An isoleucine sits amid the greasy side chains of a helix in the Pseudomonas phage tail assembly protein, where two loops of the starting nanobody meet it.

Target sequence: MNMALTKTIPLGEISVEVRELTVGEIRHLLKMMAEGDSSDVISSALLPEISLTELALMTDLDVDQLDDLAPSQLRKVFEATREVNTDFFVLRERIVEVGRQVLGKLSEDSKETLVP

Starting nanobody: EVQLVESGGGVVQPGGSLRLSCAASGFTSDFYITYWYRQAAGIERELIASIGFLGEIEYVDSVKGRFTISRDNSENTMYLQMNSLRAEDTGLYYCARIDVVLDESLTGNVDYFEYWGQGTLVTVSS

Predicted structure:
């Protein structure tokens, strides 16, 4: 029996359930992020790591319901999902770091190394 | 078979504009990073603009405000819009791609593969 992590967040008169993504859902979410959808300026300022669409996949709310939350409520939901979905956020950072390391080597080559 | 093909280079006067394209074909990975670099004769290659795995865009200071990188995933094409070109922008421009391969367990190492195009020449003549 596999009990995925969940957390319930009270937001006044409603509750939001945050759940752990499956391995398949993590793969799907990373693909969605890699496709590079447009977030509006406000959503990007409030949630720099993921979009409302991506956050909705970790909750029992849809995008319209998330869009109706106050910024403090949205932050509570996001913080809960970082806790419940730690493996996803760790993997995300590993992927970003691989890219940074390779690109960093190209920058360092321009300072010290002959062009091959 | 995978391929990156640059196009759009040419001769332009200082202050002019060019738009470079990088068409990708044969790639099967959905997880990748794309970037442009350039190399002038006798000068070390320089990374100038990148789109990271999660869409984050970065530029070197020398092109900020003048160049814009973008991509169209539906066409598998990356672009570099170059405005306010200067003589020091002259060089061979390459697009490149890093494909990232995720471990099936999502807890192991992350492998990657680098690919490079053959380049397109940009000449800013005064």
């Amino acid at each position: 029996m596999n009990m995925a992590l969940t957390k319930t967040i009270p937001l006044g008169e409603i509750s939001v359930e945050v759940r752990e993504l499956t391995v398949g859902e993590i793969r799907h979410l990373l693909k969605m992020m890699a496709e590079g959808d447009s977030s509006d300026v406000i959503s990007s300022a409030l949630l720099p790591e993921i979009s409302l669409t991506e956050l909705a996949l970790m909750t029992d709310l849809d995008v319209d319901q998330l869009d109706d939350l106050a910024p403090s409520q949205l932050r509570k939901v996001f913080e809960a999902t970082r806790e419940v979905n730690t493996d996803f956020f760790v993997l995300r950072e590993r992927i970003v770091e691989v890219g940074r390391q390779v690109l960093g080597k190209l920058s360092e080559d321009s300072k010290e190394t002959l062009v091959p | 078979e995978v391929q990156l093909v640059e196009s759009g280079g040419g001769v332009v006067q200082p202050g002019g504009s060019l738009r470079l394209s990088c068409a990708a074909s044969g790639f099967t990975s959905d997880f990748y990073i794309t970037y442009w670099y350039r190399q002038a004769a006798g000068i070390e290659r320089e990374l100038i603009a990148s789109i990271g795995f999660l869409g984050e865009i970065e530029y070197v200071d020398s092109v900020k405000g003048r160049f814009t990188i973008s991509r169209d995933n539906s066409e598998n094409t990356m672009y570099l819009q170059m405005n306010s070109l200067r003589a020091e922008d002259t060089g061979l421009y390459y697009c490149a791609r890093i494909d990232v391969v995720l471990d099936e367990s999502l807890t192991g190492n992350v492998d990657y593969f680098e690919y490079w195009g053959q380049g397109t020449l940009v000449t800013v003549s005064s």

No binding was measured; all structures and outcomes here are computed predictions. Numbering runs sequentially along each chain rather than following an antibody scheme. Each design edits the incumbent, the best binder so far, and its edits are dropped unless it takes that place.

## Design 1

Problem. In CDR3, Tyr112 rests against target Val98 and Val102. What is the predicted binding consequence of Y112V?

Solution. None. Valine only grazes Val98, while binder Glu58 picks up target Leu114. The ring seems dispensable here.

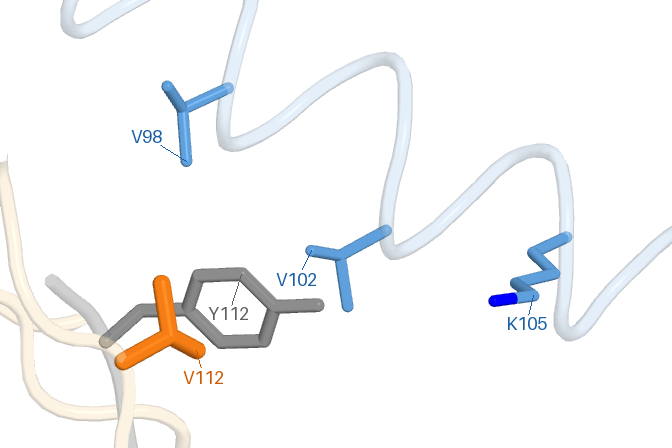
Y112V near target Val98, Val102 and Lys105, with the old side chain gray, the new one orange and target residues blue. Here and below, any dashes link polar atoms that lie close in one sampled model; the text goes by what most predictions agree on, which may be fewer bonds.

## Design 2

Problem. Ser50 in CDR2 touches target Leu103, and binder Tyr112 lies on target Val98 and Val102. Does S50L/Y112M affect predicted binding?

Solution. It doesn't appear to. Leucine keeps the Leu103 contact, but binder Tyr35 loses its own, and methionine hardly reaches Val98. The larger residue at position 50 may just redistribute existing packing.

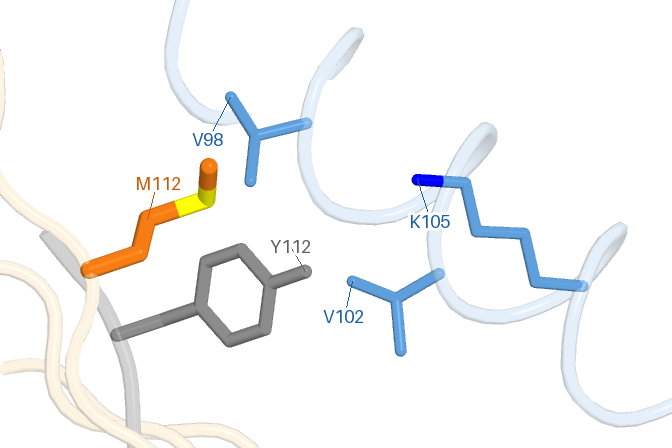
Y112M with target Val98, Val102 and Lys105.

## Design 3

Problem. Glu56 in CDR2 brushes target Val96. Does E56Y improve or worsen modelled binding?

Solution. Neither; it looks neutral. The tyrosine finds no lasting partner, so its ring probably buries little.

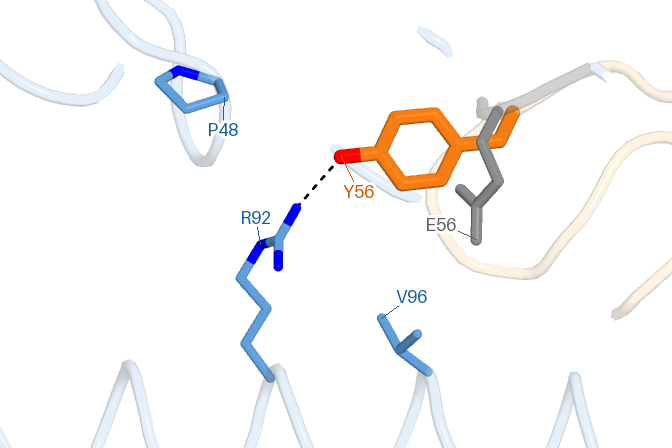
E56Y with target Pro48, Arg92 and Val96.

## Design 4

Problem. Thr107 in CDR3 just reaches target Arg94. If you order T107S, should you expect better or worse binding than the incumbent's?

Solution. Neither; the prediction is about the same. Serine keeps the hydroxyl, lacks the methyl and has no stable contact. The lost touch is presumably too faint to matter.

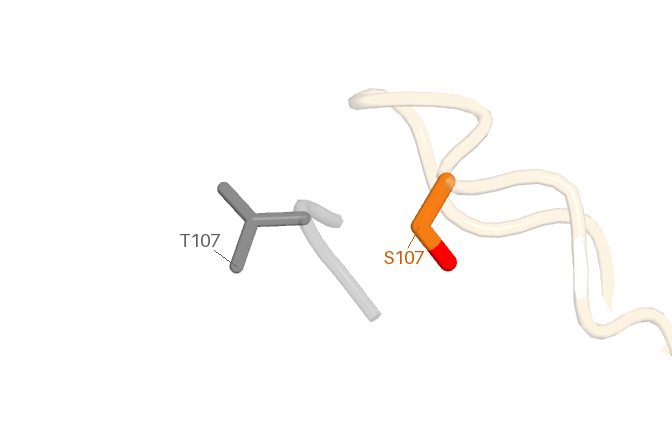
T107S, with the old binder laid onto the new pose.

## Design 5

Problem. Leu54 in CDR2 nestles against target Met33, Arg92 and Val96. Is predicted binding tighter or looser after L54I?

Solution. Neither, really. Isoleucine meets the same residues, suggesting that this patch accepts either branching pattern in a hydrophobic side chain of this size.

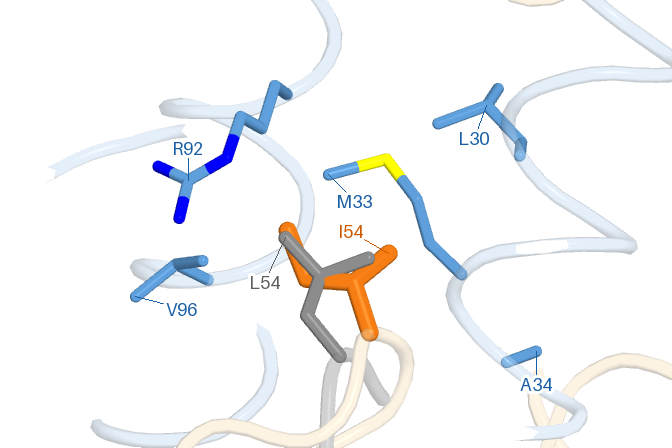
L54I with target Leu30, Met33, Ala34, Arg92 and Val96.

## Design 6

Problem. Binder Glu56 has only its glancing contact with target Val96. Is computed binding better after E56W, or not?

Solution. Not better; unchanged. Tryptophan spreads over target Val96, Gly99, Arg100 and Leu103. Among other changes, binder Tyr35 leaves target Leu103 and binder Tyr112 leaves target Val98, so gains and losses may cancel.

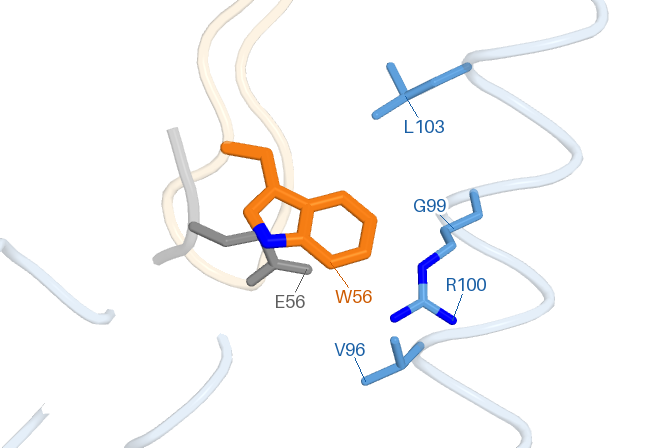
E56W with target Val96, Gly99, Arg100 and Leu103.

## Design 7

Problem. Binder Ser50 meets target Leu103, and binder Thr107 skims target Arg94. What effect is S50Y/T107R predicted to have on binding?

Solution. None. Tyrosine still meets Leu103, and arginine settles on nothing. As with leucine, extra bulk at position 50 reaches no new partner, which may be why it earns nothing.

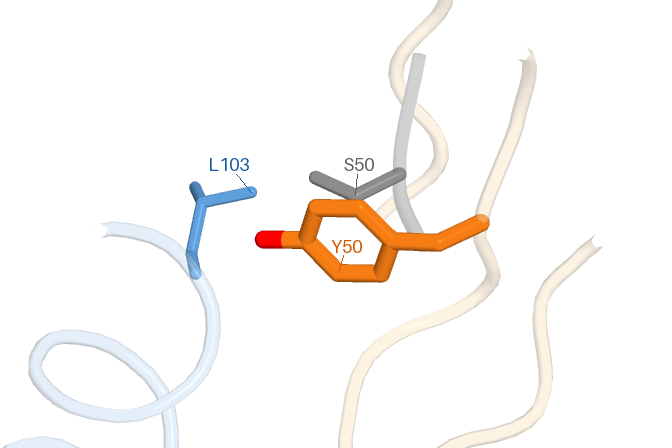
S50Y with target Leu103.

## Design 8

Problem. In CDR3, Leu102 leans on target Ile95, and binder Leu106 on target Val23, Ile26 and Leu91. Does L102F/L106V affect modelled binding?

Solution. Apparently not. Phenylalanine only grazes Ile95 and valine loses touch with the target, while binder Leu54 gains Ile95. That may compensate, or these CDR3 side chains may contribute little.

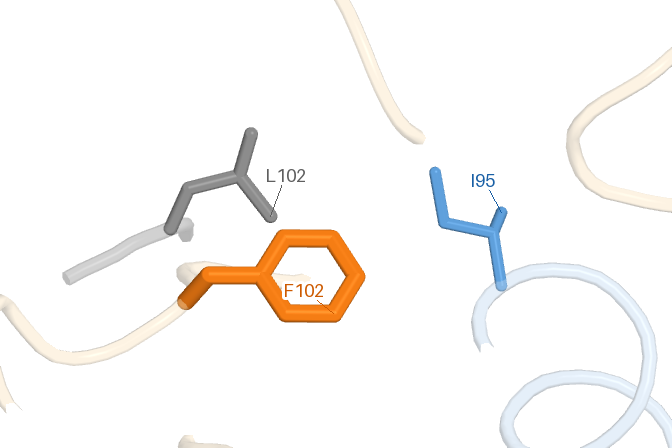
L102F with target Ile95, the old binder superimposed on the new pose.

## Design 9

Problem. Binder Thr107 makes marginal contact with target Arg94. Does T107A improve or worsen predicted binding?

Solution. It improves it, and this design becomes the incumbent. Alanine also merely brushes Arg94, but the pose shifts. Binder Tyr112 leaves target Val98, and binder Leu106 now lies against target Leu91, Arg94 and Ile95, with a backbone hydrogen bond to Arg94.

Alanine's own contacts don't explain the gain. Since neither serine nor arginine (alongside S50Y) helps, a small, nonpolar residue may let the loop settle differently.

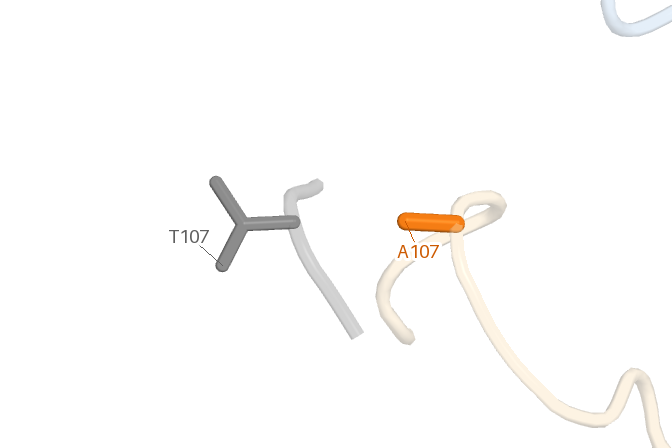
T107A, with the old binder overlaid on the new pose.

## Design 10

Problem. Binder Leu106 covers target Leu91, Arg94 and Ile95, while nearby Gly108 in CDR3 now has no regular partner. Before ordering L106W/G108E, would you predict better or worse binding?

Solution. Neither; it comes out about the same. Tryptophan covers target Arg94, Ile95 and Val98, and glutamate stays free. One hydrophobic contact seems to be traded for another.

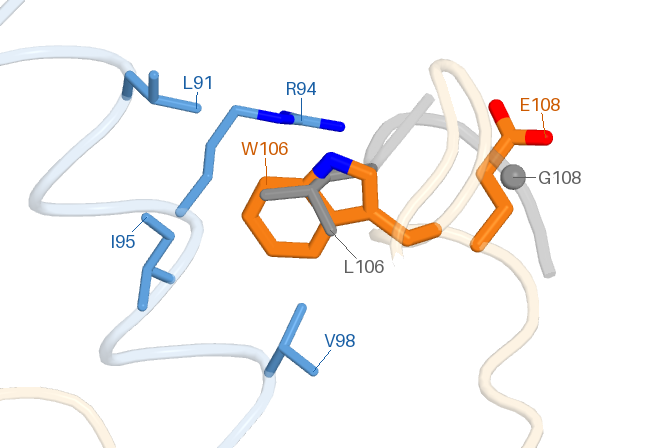
L106W/G108E with target Leu91, Arg94, Ile95 and Val98.

## Design 11

Problem. Ile98 in CDR3 touches target Val102, and binder Leu106 touches target Leu91, Arg94 and Ile95. Is modelled binding tighter or looser after I98M/L106D?

Solution. Neither, really. Methionine reaches target Val102 and Leu106, while aspartate has no lasting contact. The pose shifts, bringing binder Leu47 and Glu58 against target Leu114, which may offset the missing leucine.

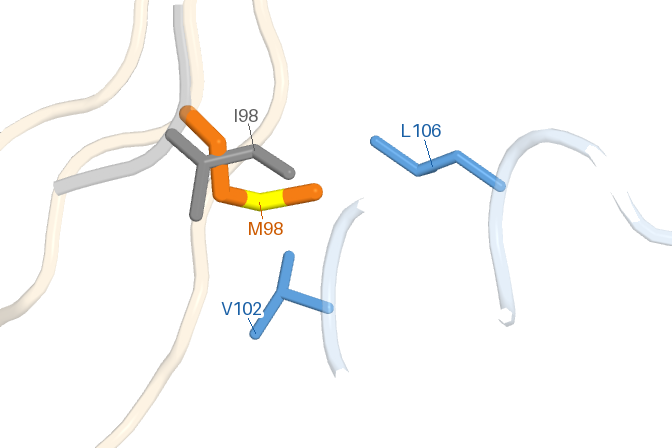
I98M with target Val102 and Leu106.

## Design 12

Problem. Binder Leu106 again starts on target Leu91, Arg94 and Ile95, with binder Gly108 unengaged. Is predicted binding better after L106R/G108N, or not?

Solution. No, it's worse. Asparagine lies against Arg94 and hydrogen bonds to it, but the new arginine finds no partner, and binder Arg45 loses a backbone hydrogen bond to target Ser110.

Lost contacts alone are an unlikely cause, since the aspartate design gives up the same ones without penalty. A positive charge near Arg94 may be unwelcome, though neither edit is tested alone.

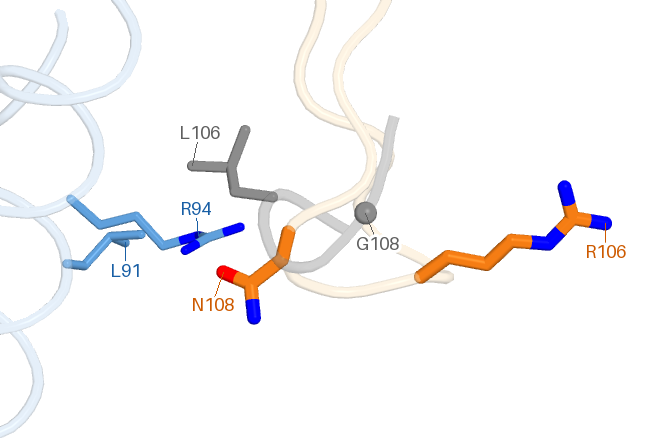
L106R/G108N with target Leu91 and Arg94, the old binder laid onto the new pose.

## Design 13

Problem. Ile33 in CDR1 sits against target Gly99 and Leu103, while Ser105 in CDR3 has no consistent contact. Does I33L/S105L improve or worsen computed binding?

Solution. It improves it greatly, and both edits join T107A in the incumbent. Binder Leu33 keeps Leu103 but leaves Gly99, and binder Leu105 lands on target Ile95 and Val98. Binder Glu58 also gains target Leu114 and Val115.

Replacing an idle polar residue with one that buries hydrophobic helix surface is a plausible cause, but the credit belongs to the pair.

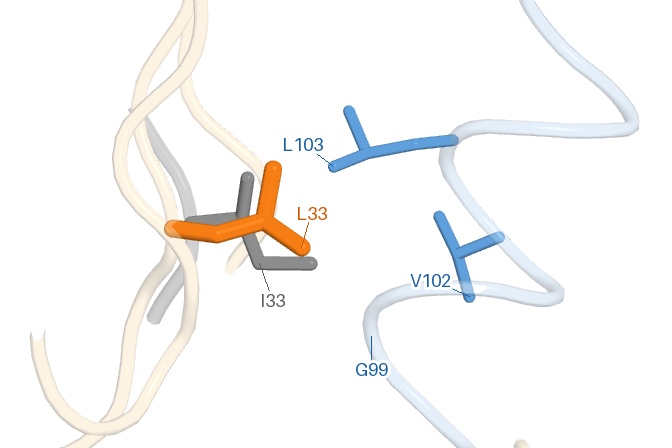
I33L with target Gly99, Val102 and Leu103.

## Design 14

Problem. Phe53 in CDR2 contacts target Ile95, Val98 and Gly99, while Val101 in CDR3 holds nothing steadily. If you order F53Y/V101S, is it expected to bind better or worse than the incumbent?

Solution. Better; predicted binding improves, and both edits are kept. Tyrosine retains only Gly99, and serine remains free. Elsewhere, binder Val110 gains target Gln101, and binder Tyr112 gains target Lys105 and Leu106.

The edited residues' contacts don't account for the result. Together, these more polar side chains may help CDR3 seat along the helix.

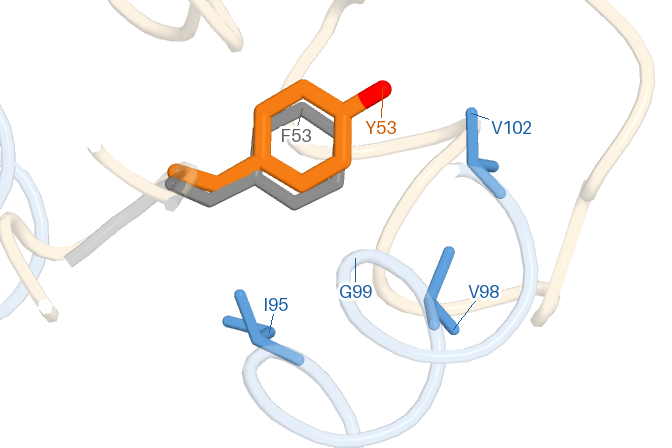
F53Y with target Ile95, Val98, Gly99 and Val102.

## Design 15

Problem. In CDR1, Asp30 forms a salt bridge with target Lys31, and Phe31 lies on target Leu30, Lys31 and Ala34. What verdict describes the predicted effect of D30L/F31D on binding?

Solution. Decline. Leucine touches target Glu35 but cannot form the salt bridge, and aspartate makes no stable contact. Losing both a charge pair and aromatic packing is the likely cause, though their shares can't be separated. The incumbent stands.

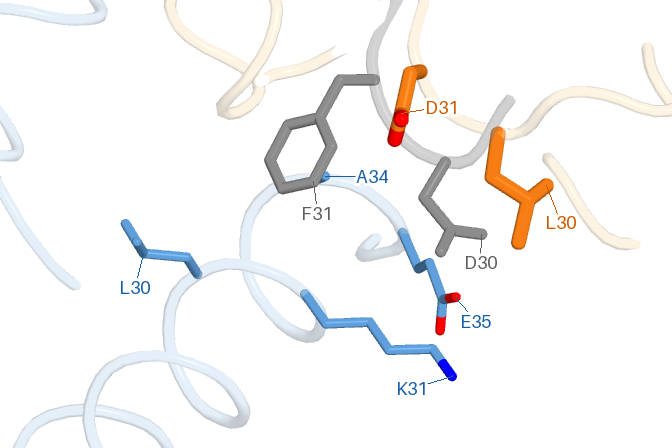
D30L/F31D with target Leu30, Lys31, Ala34 and Glu35.

## What the target wants

The best design overall carries I33L/F53Y/V101S/S105L/T107A. It is predicted to bind far better than the start, with a confidently modelled interface.

Final sequence: EVQLVESGGGVVQPGGSLRLSCAASGFTSDFYLTYWYRQAAGIERELIASIGYLGEIEYVDSVKGRFTISRDNSENTMYLQMNSLRAEDTGLYYCARIDVSLDELLAGNVDYFEYWGQGTLVTVSS

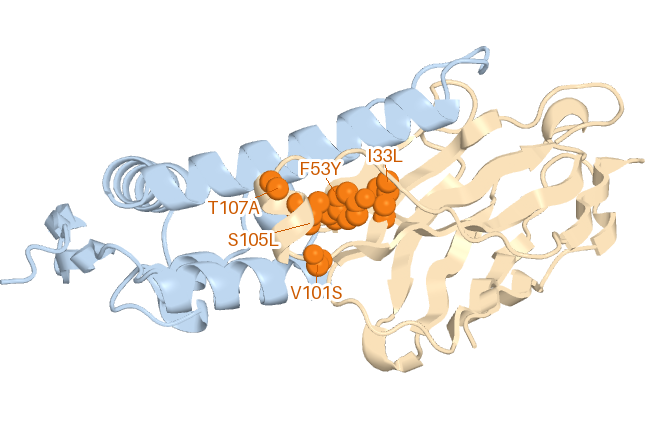
The final complex, with the target pale blue, the binder pale orange and side chains that differ from the start as orange spheres.

The predictions favor hydrophobic cover along the target helix from Ile95 to Leu106. Binder Leu105 and Leu54 meet the Ile95 end, while binder Leu33, Tyr35, Ile98, Val110 and Tyr112 continue along it. Binder Leu33 and Leu105 are favored as a pair, as are Tyr53 and Ser101, and position 107 does best with small, nonpolar alanine.

Near target Lys31, the predictions favor keeping an acid at binder position 30 together with an aromatic ring at 31. The modelled interface also includes untested framework contacts, including binder Arg71 hydrogen bonding to the backbone of target Ala34, and binder Leu47 and Val60 resting on target Leu114.

The combinations to avoid are D30L/F31D and L106R/G108N. Extra bulk at binder positions 50, 56, 102 and 106 brings no predicted benefit in the designs tried, even where it touches more of the target.